# Nanobody design against an Aphidinae MULE transposase domain-containing protein

Target sequence: MEVRAEQALRAIRYVRRRSSPPIPENLRAMGDITLSPTWQNRLMHCTDDVEAPFFNGNLEFIENGQITFGGLIFSNLQFLQRFAPYVYQSRVLAVDGTFGVIPRAPGDAQQLVTIHVVLDNISVPVVYALLNRRTENIYMRLWQFLRNDFPQGILNWENINIVADFETALRNAVQRVIPECRLVGCWFHFSQVCLLI

Starting nanobody, numbered sequentially like the target: QVQLVESGGGLVQPGGSLRLSCVDSRSISKYLNMNWYRQAPGKERELVAALNIFGITKYADSVKGRFTISRDNAKNTVYLQMRDLKPEDTAVYYCNLKRGGGVIDDPWGQGTQVTVSS

Predicted starting complex, target first:
């Protein structure tokens, strides 16, 4: 079963359409709305009408001694809980990035990053991240979230292979947070590298 | 700003029991992680018990078998049941209810004092 970036974008649309609030001016404002008690209570009352709602939260990091907002994280934890024994068998985490204009996202969104598990040629999204920057620090926080804060029992870090683009900031972040991993570049022009999985 | 309110602390004799409560004014039970920490005078804050969204628990070795973390979603409350208390359990106890996953500085409550002495 395949979970797509569309679910993160669907959560964004749902917030805008169901509540009639002003369109959020930035990712931080959007996060404040989706985490509010009022909005969370509405999501609980709407469970029968839609696919299960996402987990959502802020991604923050320390910069010059201050907490800085870097984006939003989403995950379909209910789906992952059901399939955790299957997902846990995978030794491959893959990272996809979508840059440029992200439809229906606040204007400060710079990219949508998807981290997914690959097993039996099936890609299972674990988290989606809407980021307002492309720096090593924000990528480190994303990986720290997955390693340290994500519910245990879904991801197996033993002998993990991480397949990522050759963007320097992303590579550095992976190596700093998960130094024991095998970092594998995805050469879509040279598919033999991806076959090492 | 979000406020976590811990309660249930107090003075107790060794071998006694207390149940701590943590209530979040936002009142929604979708937390990734629900944690109890403690901090004794002059010491760093340490994790005592954790409960994740899947119901998996984890305890510090020093409290395993004596403390139990649980939740009551209807009351939006997380509990720490403490039994067979020892003087080394004396500390301020803080709850931490983590909703946003990646938030570094999620607000802490003021804590509740537990003092174990004869």
């Amino acid at each position: 079963m395949e979970v797509r970036a569309e679910q993160a974008l669907r959560a964004i649309r749902y917030v805008r359409r169901r509540s009639s609030p002003p369109i959020p001016e930035n990712l931080r404002a959007m996060g404040d709305i989706t985490l509010s008690p009022t909005w969370q209570n509405r999501l609980m009352h709407c469970t029968d009408d839609v696919e299960a709602p996402f987990f959502n939260g802020n991604l923050e990091f320390i910069e010059n001694g201050q907490i800085t907002f870097g984006g939003l994280i989403f995950s379909n934890l209910q789906f992952l809980q059901r399939f955790a024994p299957y997902v846990y068998q995978s030794r491959v985490l893959a990272v996809d990035g979508t840059f440029g204009v992200i439809p229906r996202a606040p204007g400060d969104a710079q990219q949508l990053v998807t981290i997914h598990v690959v097993l039996d040629n099936i890609s299972v999204p674990v988290v989606y991240a809407l980021l307002n920057r492309r720096t090593e620090n924000i990528y480190m926080r994303l990986w720290q979230f997955l390693r340290n804060d994500f519910p245990q029992g879904i991801l197996n870090w033993e002998n993990i292979n991480i397949v990522a683009d050759f963007e320097t900031a992303l590579r550095n972040a992976v190596q700093r947070v998960i130094p024991e991993c095998r970092l594998v570049g995805c050469w879509f022009h040279f598919s033999q590298v991806c076959l090492l999985i | 700003q979000v406020q976590l309110v811990e309660s249930g602390g107090g003075l107790v004799q060794p071998g006694g029991s207390l149940r701590l409560s943590c209530v979040d004014s936002r009142s929604i039970s979708k937390y990734l992680n629900m944690n109890w920490y403690r901090q004794a005078p002059g010491k760093e804050r340490e994790l005592v018990a954790a409960l994740n969204i899947f119901g998996i628990t984890k305890y510090a070795d020093s409290v395993k078998g004596r403390f139990t973390i649980s939740r009551d979603n209807a009351k939006n409350t997380v509990y720490l049941q403490m039994r067979d208390l020892k003087p080394e359990d004396t500390a301020v106890y803080y709850c931490n209810l983590k909703r946003g996953g990646g938030v570094i500085d999620d607000p802490w409550g003021q804590g509740t004092q537990v003092t174990v002495s004869s």

All structures and binding effects below are model predictions, and experiments might show something different.

## Candidate 1

Problem: What follows from combining F54N in the binder's CDR2 with V103W in CDR3?

Solution: The candidate underperforms its parent, the starting design, and cannot be placed reliably in silico. Parent F54 rests against target Q81, P151 and I154, and V103 against target E60. Losing an aromatic surface or adding a bulky one could be responsible; the pair cannot be separated.

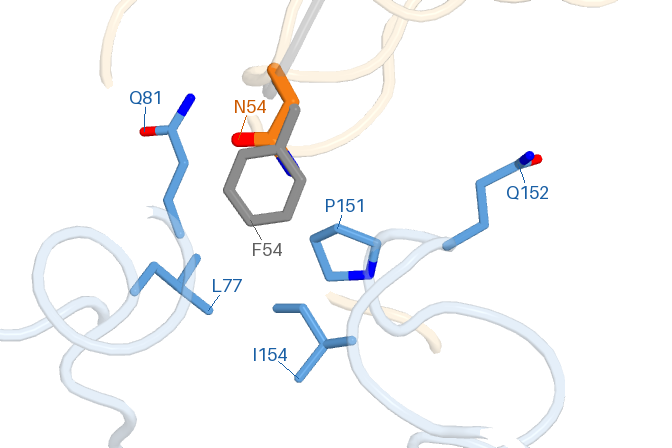
F54N near target Q81, P151 and I154, overlaid on the parent's pose, with the old side chain gray, the new orange and target residues blue. Dashes in these pictures mark polar contacts in a single prediction; the description keeps to bonds found in a majority of the models.

## Candidate 2

Problem: How does I28S in CDR1 affect the starting design?

Solution: It is predicted to be harmful. Binder I28 touches target P37, whereas the serine candidate has no dependable pose. A small polar side chain probably cannot replace that nonpolar contact.

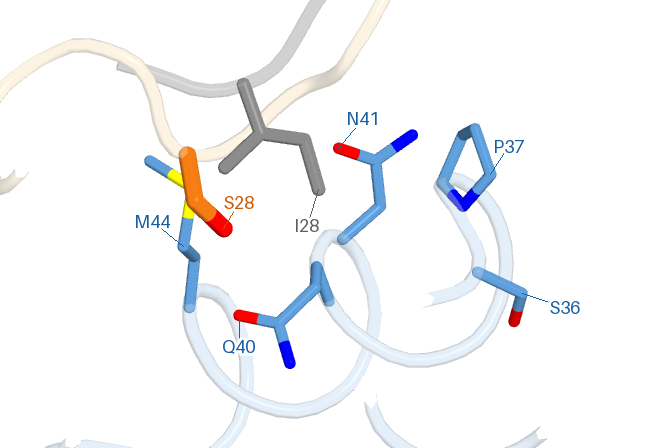
I28S near target P37 and Q40, overlaid on the parent's pose.

## Candidate 3

Problem: What happens with L32F in CDR1 and D105A in CDR3?

Solution: The modelled interface deteriorates, and the binder's placement becomes uncertain. Parent L32 nestles among target F55, F145 and P151, while D105 only grazes target I67. A ring may crowd the leucine's site, though either change could be responsible.

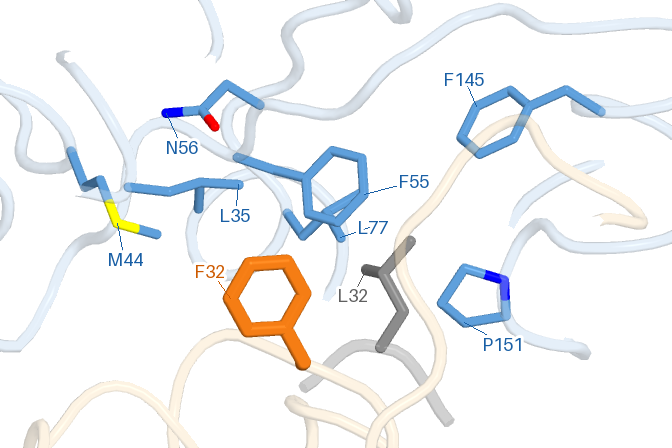
L32F beside target F55, F145 and P151.

## Candidate 4

Problem: How do I56K and K58I, around CDR2, fare together?

Solution: This candidate outperforms the parent in silico and replaces it. Binder I56 only brushes target Q152, and K58 has no lasting partner. Afterwards, binder K56 makes no consistent contact, but I58 lies against target Q152, plausibly covering the nonpolar part of its side chain. Binder F54 also trades target I154 for Q78. The gain belongs to the pair.

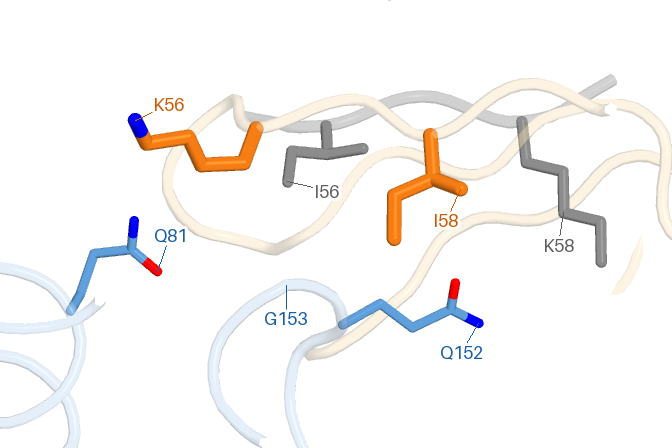
I56K and K58I near target Q152 and G153.

## Candidate 5

Problem: What does N33Q in CDR1 do to the new parent?

Solution: It is predicted to impair binding severely. Binder N33 hydrogen-bonds to the backbone of target D149, F150 and Q152; with glutamine, no trustworthy pose emerges. The amide remains, but an extra carbon probably puts it out of register.

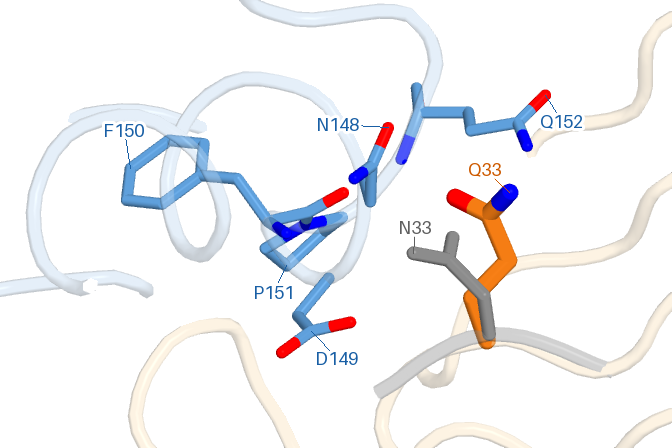
N33Q near target D149, F150 and Q152, overlaid on the parent's pose.

## Candidate 6

Problem: What is the effect of N33I at the same position?

Solution: The candidate badly underperforms in silico, with its placement unresolved. Isoleucine's side chain cannot form the parent's hydrogen bonds. Taken with N33Q, this suggests the site needs both a polar group and the proper reach.

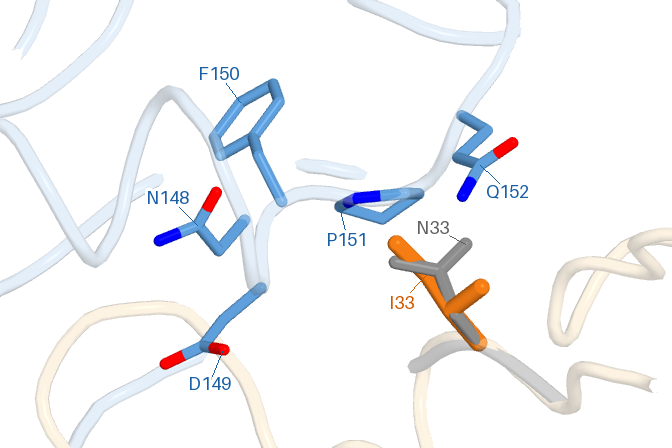
N33I near target D149, F150 and Q152, overlaid on the parent's pose.

## Candidate 7

Problem: How does L32M in CDR1 compare with the parent?

Solution: The modelled interface deteriorates sharply. Binder L32 fits against target F55, F145 and P151, but methionine yields no reliable arrangement. Both are hydrophobic, so leucine's branched shape seems to matter.

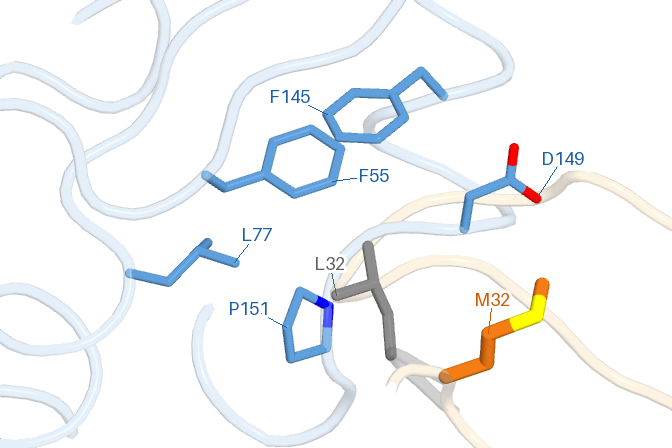
L32M near target F55, F145 and P151, overlaid on the parent's pose.

## Candidate 8

Problem: What happens when the change is L32S?

Solution: It is predicted to be very harmful, and the pose is uncertain. Serine would probably leave the same nonpolar patch underfilled while offering it a poorly matched hydroxyl.

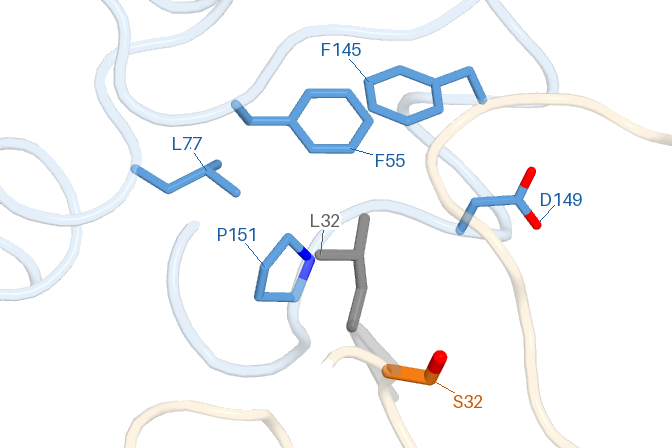
L32S near target F55, F145 and P151, overlaid on the parent's pose.

## Candidate 9

Problem: What results from N52Y in CDR2 with G100A in CDR3?

Solution: The pair is predicted to impair binding greatly, leaving no credible pose. Parent N52 touches target P151 and hydrogen-bonds to the Q152 backbone; G100 skims target F55, F145 and D149. Either larger side chain might disturb these close approaches.

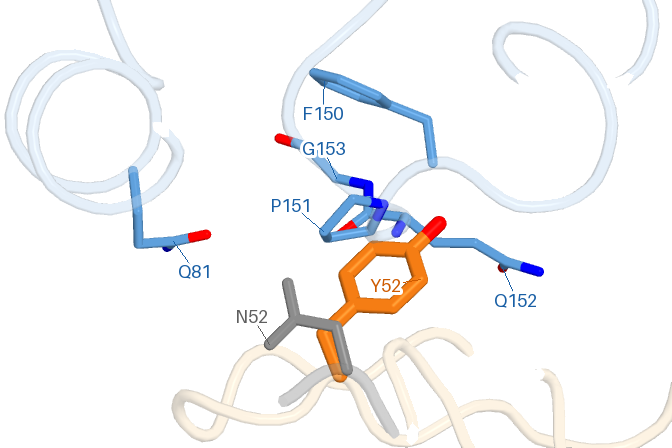
N52Y near target P151 and Q152, overlaid on the parent's pose.

## Candidate 10

Problem: How does N52Y fare alongside V103P in CDR3?

Solution: This candidate underperforms by a wide margin in silico and lacks a settled pose. Binder V103 only lightly touches target E60 and R141, but proline could distort its loop. Tyrosine probably cannot reproduce N52's short hydrogen-bonding reach, though N52Y is never tested alone.

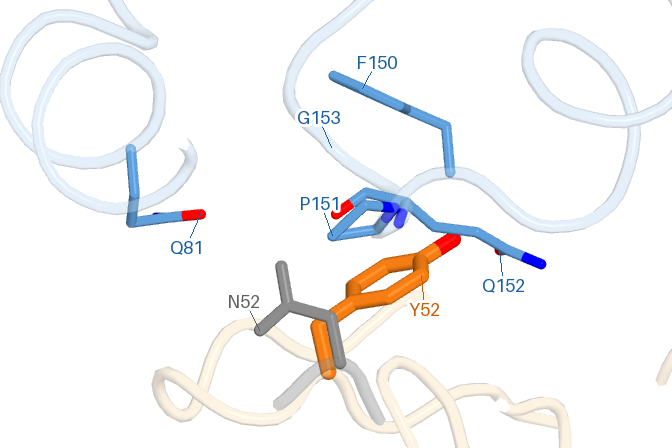
N52Y beside target P151, Q152 and G153, overlaid on the parent's pose.

## Candidate 11

Problem: What does L32P do in CDR1?

Solution: A large deterioration of the modelled interface follows, with no reliable placement. Proline restricts the backbone and probably cannot reach across target F55, F145 and P151 as leucine does. All the replacements tried here are consistent with a need for close shape matching.

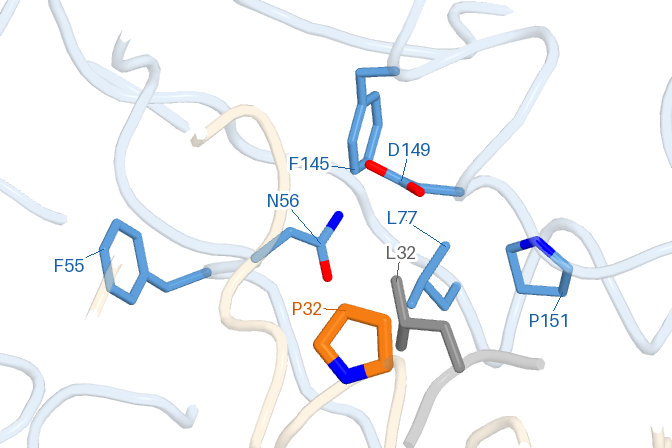
L32P beside target F55, F145 and P151.

## Candidate 12

Problem: How does G102L in CDR3 affect the design?

Solution: It is predicted to be harmless but brings no clear gain, so the parent stays. Binder G102 makes a backbone-to-backbone hydrogen bond with target N58, whereas the L102 backbone bonds to target R141. The leucine side chain adds no evident contact, which may explain the tie.

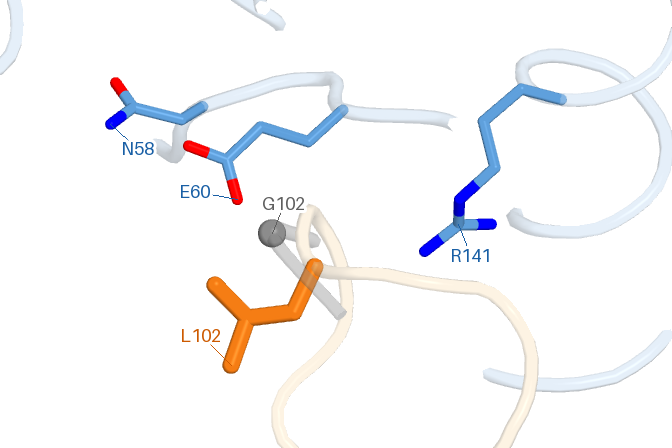
G102L near target N58, E60 and R141.

## Candidate 13

Problem: What follows from V103I and I104Y in CDR3?

Solution: The modelled interface improves, and this candidate becomes the parent. Before, binder V103 grazes target E60 and R141 while I104 covers E60, F61 and I62. Now I103 covers those three strand residues plus I67. Binder Y104 lies along target R141, Q144 and N148, hydrogen-bonding to N148, and binder G102 gains a backbone bond with target E60. The loop appears to engage both strand and helix more fully, but neither change is isolated.

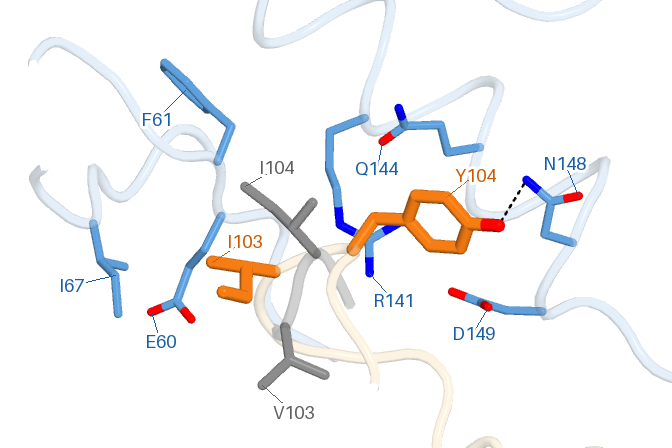
V103I and I104Y among target E60, F61, I67, R141, Q144 and N148.

## Candidate 14

Problem: What is the effect of D106N in CDR3?

Solution: It is predicted to be helpful and is carried forward. Binder D106 sits near the equally negative target D149; neutral N106 hydrogen-bonds to it, and binder K98 gains a salt bridge with it. Relief of repulsion is the likely reason.

The loop also rearranges. Binder G101 gains backbone bonds with target N58 and E60, while binder G102 loses its bonds to target E60 and R141, and binder Y104 leaves R141.

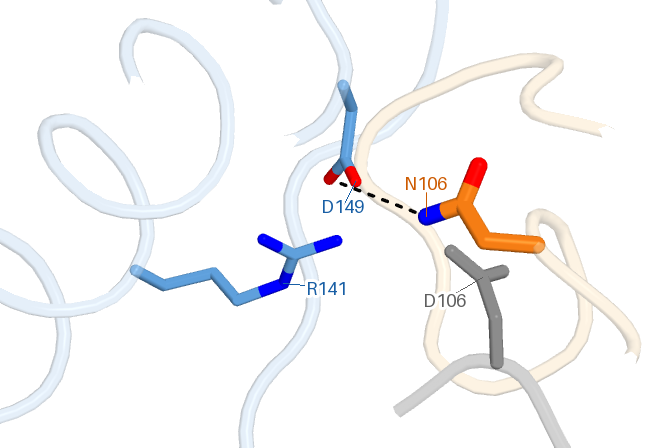
D106N near target D149 and R141, with the old binder overlaid on the new pose.

## Candidate 15

Problem: How do S29G in CDR1 and Y104L in CDR3 fare together?

Solution: The candidate falls far short of its parent in silico. Binder position 29 has no persistent target contact either way, and both Y104 and L104 touch target I67. These contacts do not explain the drop.

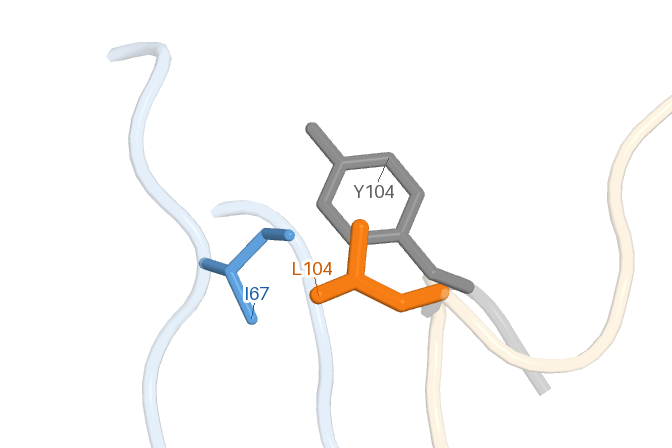
Y104L beside target I67.

## Candidate 16

Problem: What happens with S29Y in CDR1 and G102F in CDR3?

Solution: Binding is predicted to be strongly impaired, and the pose becomes unreliable. Parent S29 has no regular target partner, while G102 bonds backbone-to-backbone with target N58. Either ring could disrupt its loop. Leucine is tolerated at 102 in an earlier parent, so bulk there is not a sufficient explanation.

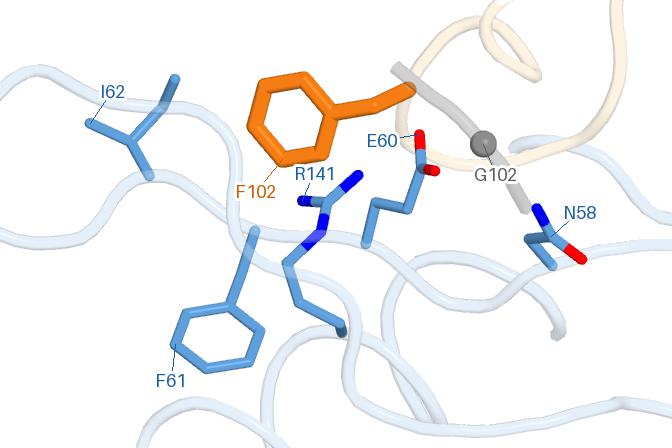
G102F near target N58, E60 and R141.

## What the predictions favor

Candidate 14 is the best overall, carrying I56K, K58I, V103I, I104Y and D106N. It far outperforms the starting design in silico, and its interface is modelled with confidence.

Final sequence: QVQLVESGGGLVQPGGSLRLSCVDSRSISKYLNMNWYRQAPGKERELVAALNIFGKTIYADSVKGRFTISRDNAKNTVYLQMRDLKPEDTAVYYCNLKRGGGIYDNPWGQGTQVTVSS

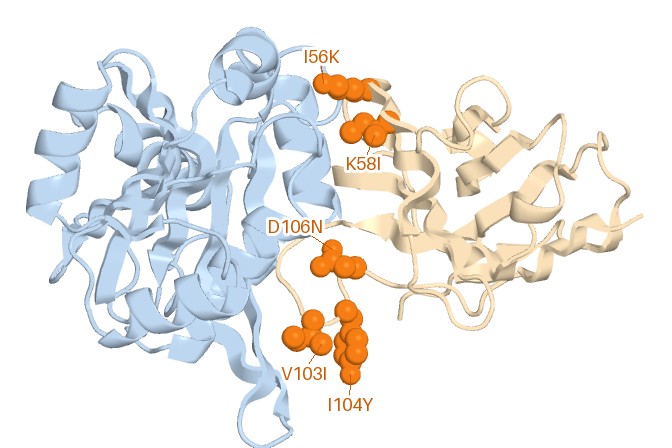
The final complex, with the target pale blue, the binder pale orange and side chains that differ from the start as orange spheres.

The predictions favor leucine at binder position 32 against target F55, F145 and P151, and short amides at binder 33 and 52 for the target backbone between D149 and Q152. Nearby, binder I58 covers target Q152, and the aromatic binder F54 meets target L77 and Q81.

In CDR3, the favored design uses glycines at 100 to 102 for backbone bonds to target N58, E60 and R141. Hydrophobic binder I103 covers target E60 to I62 and I67, with binder Y104 also touching I67. Target D149 is best matched by positive and neutral polar partners, here binder K98 and N106.

The models argue against a negative charge beside target D149, reshaping binder L32, and lengthening or removing the amide of binder N33. Serine at binder 28 is also disfavored in the starting design, as is tyrosine at binder 52, although the latter is seen only in paired changes.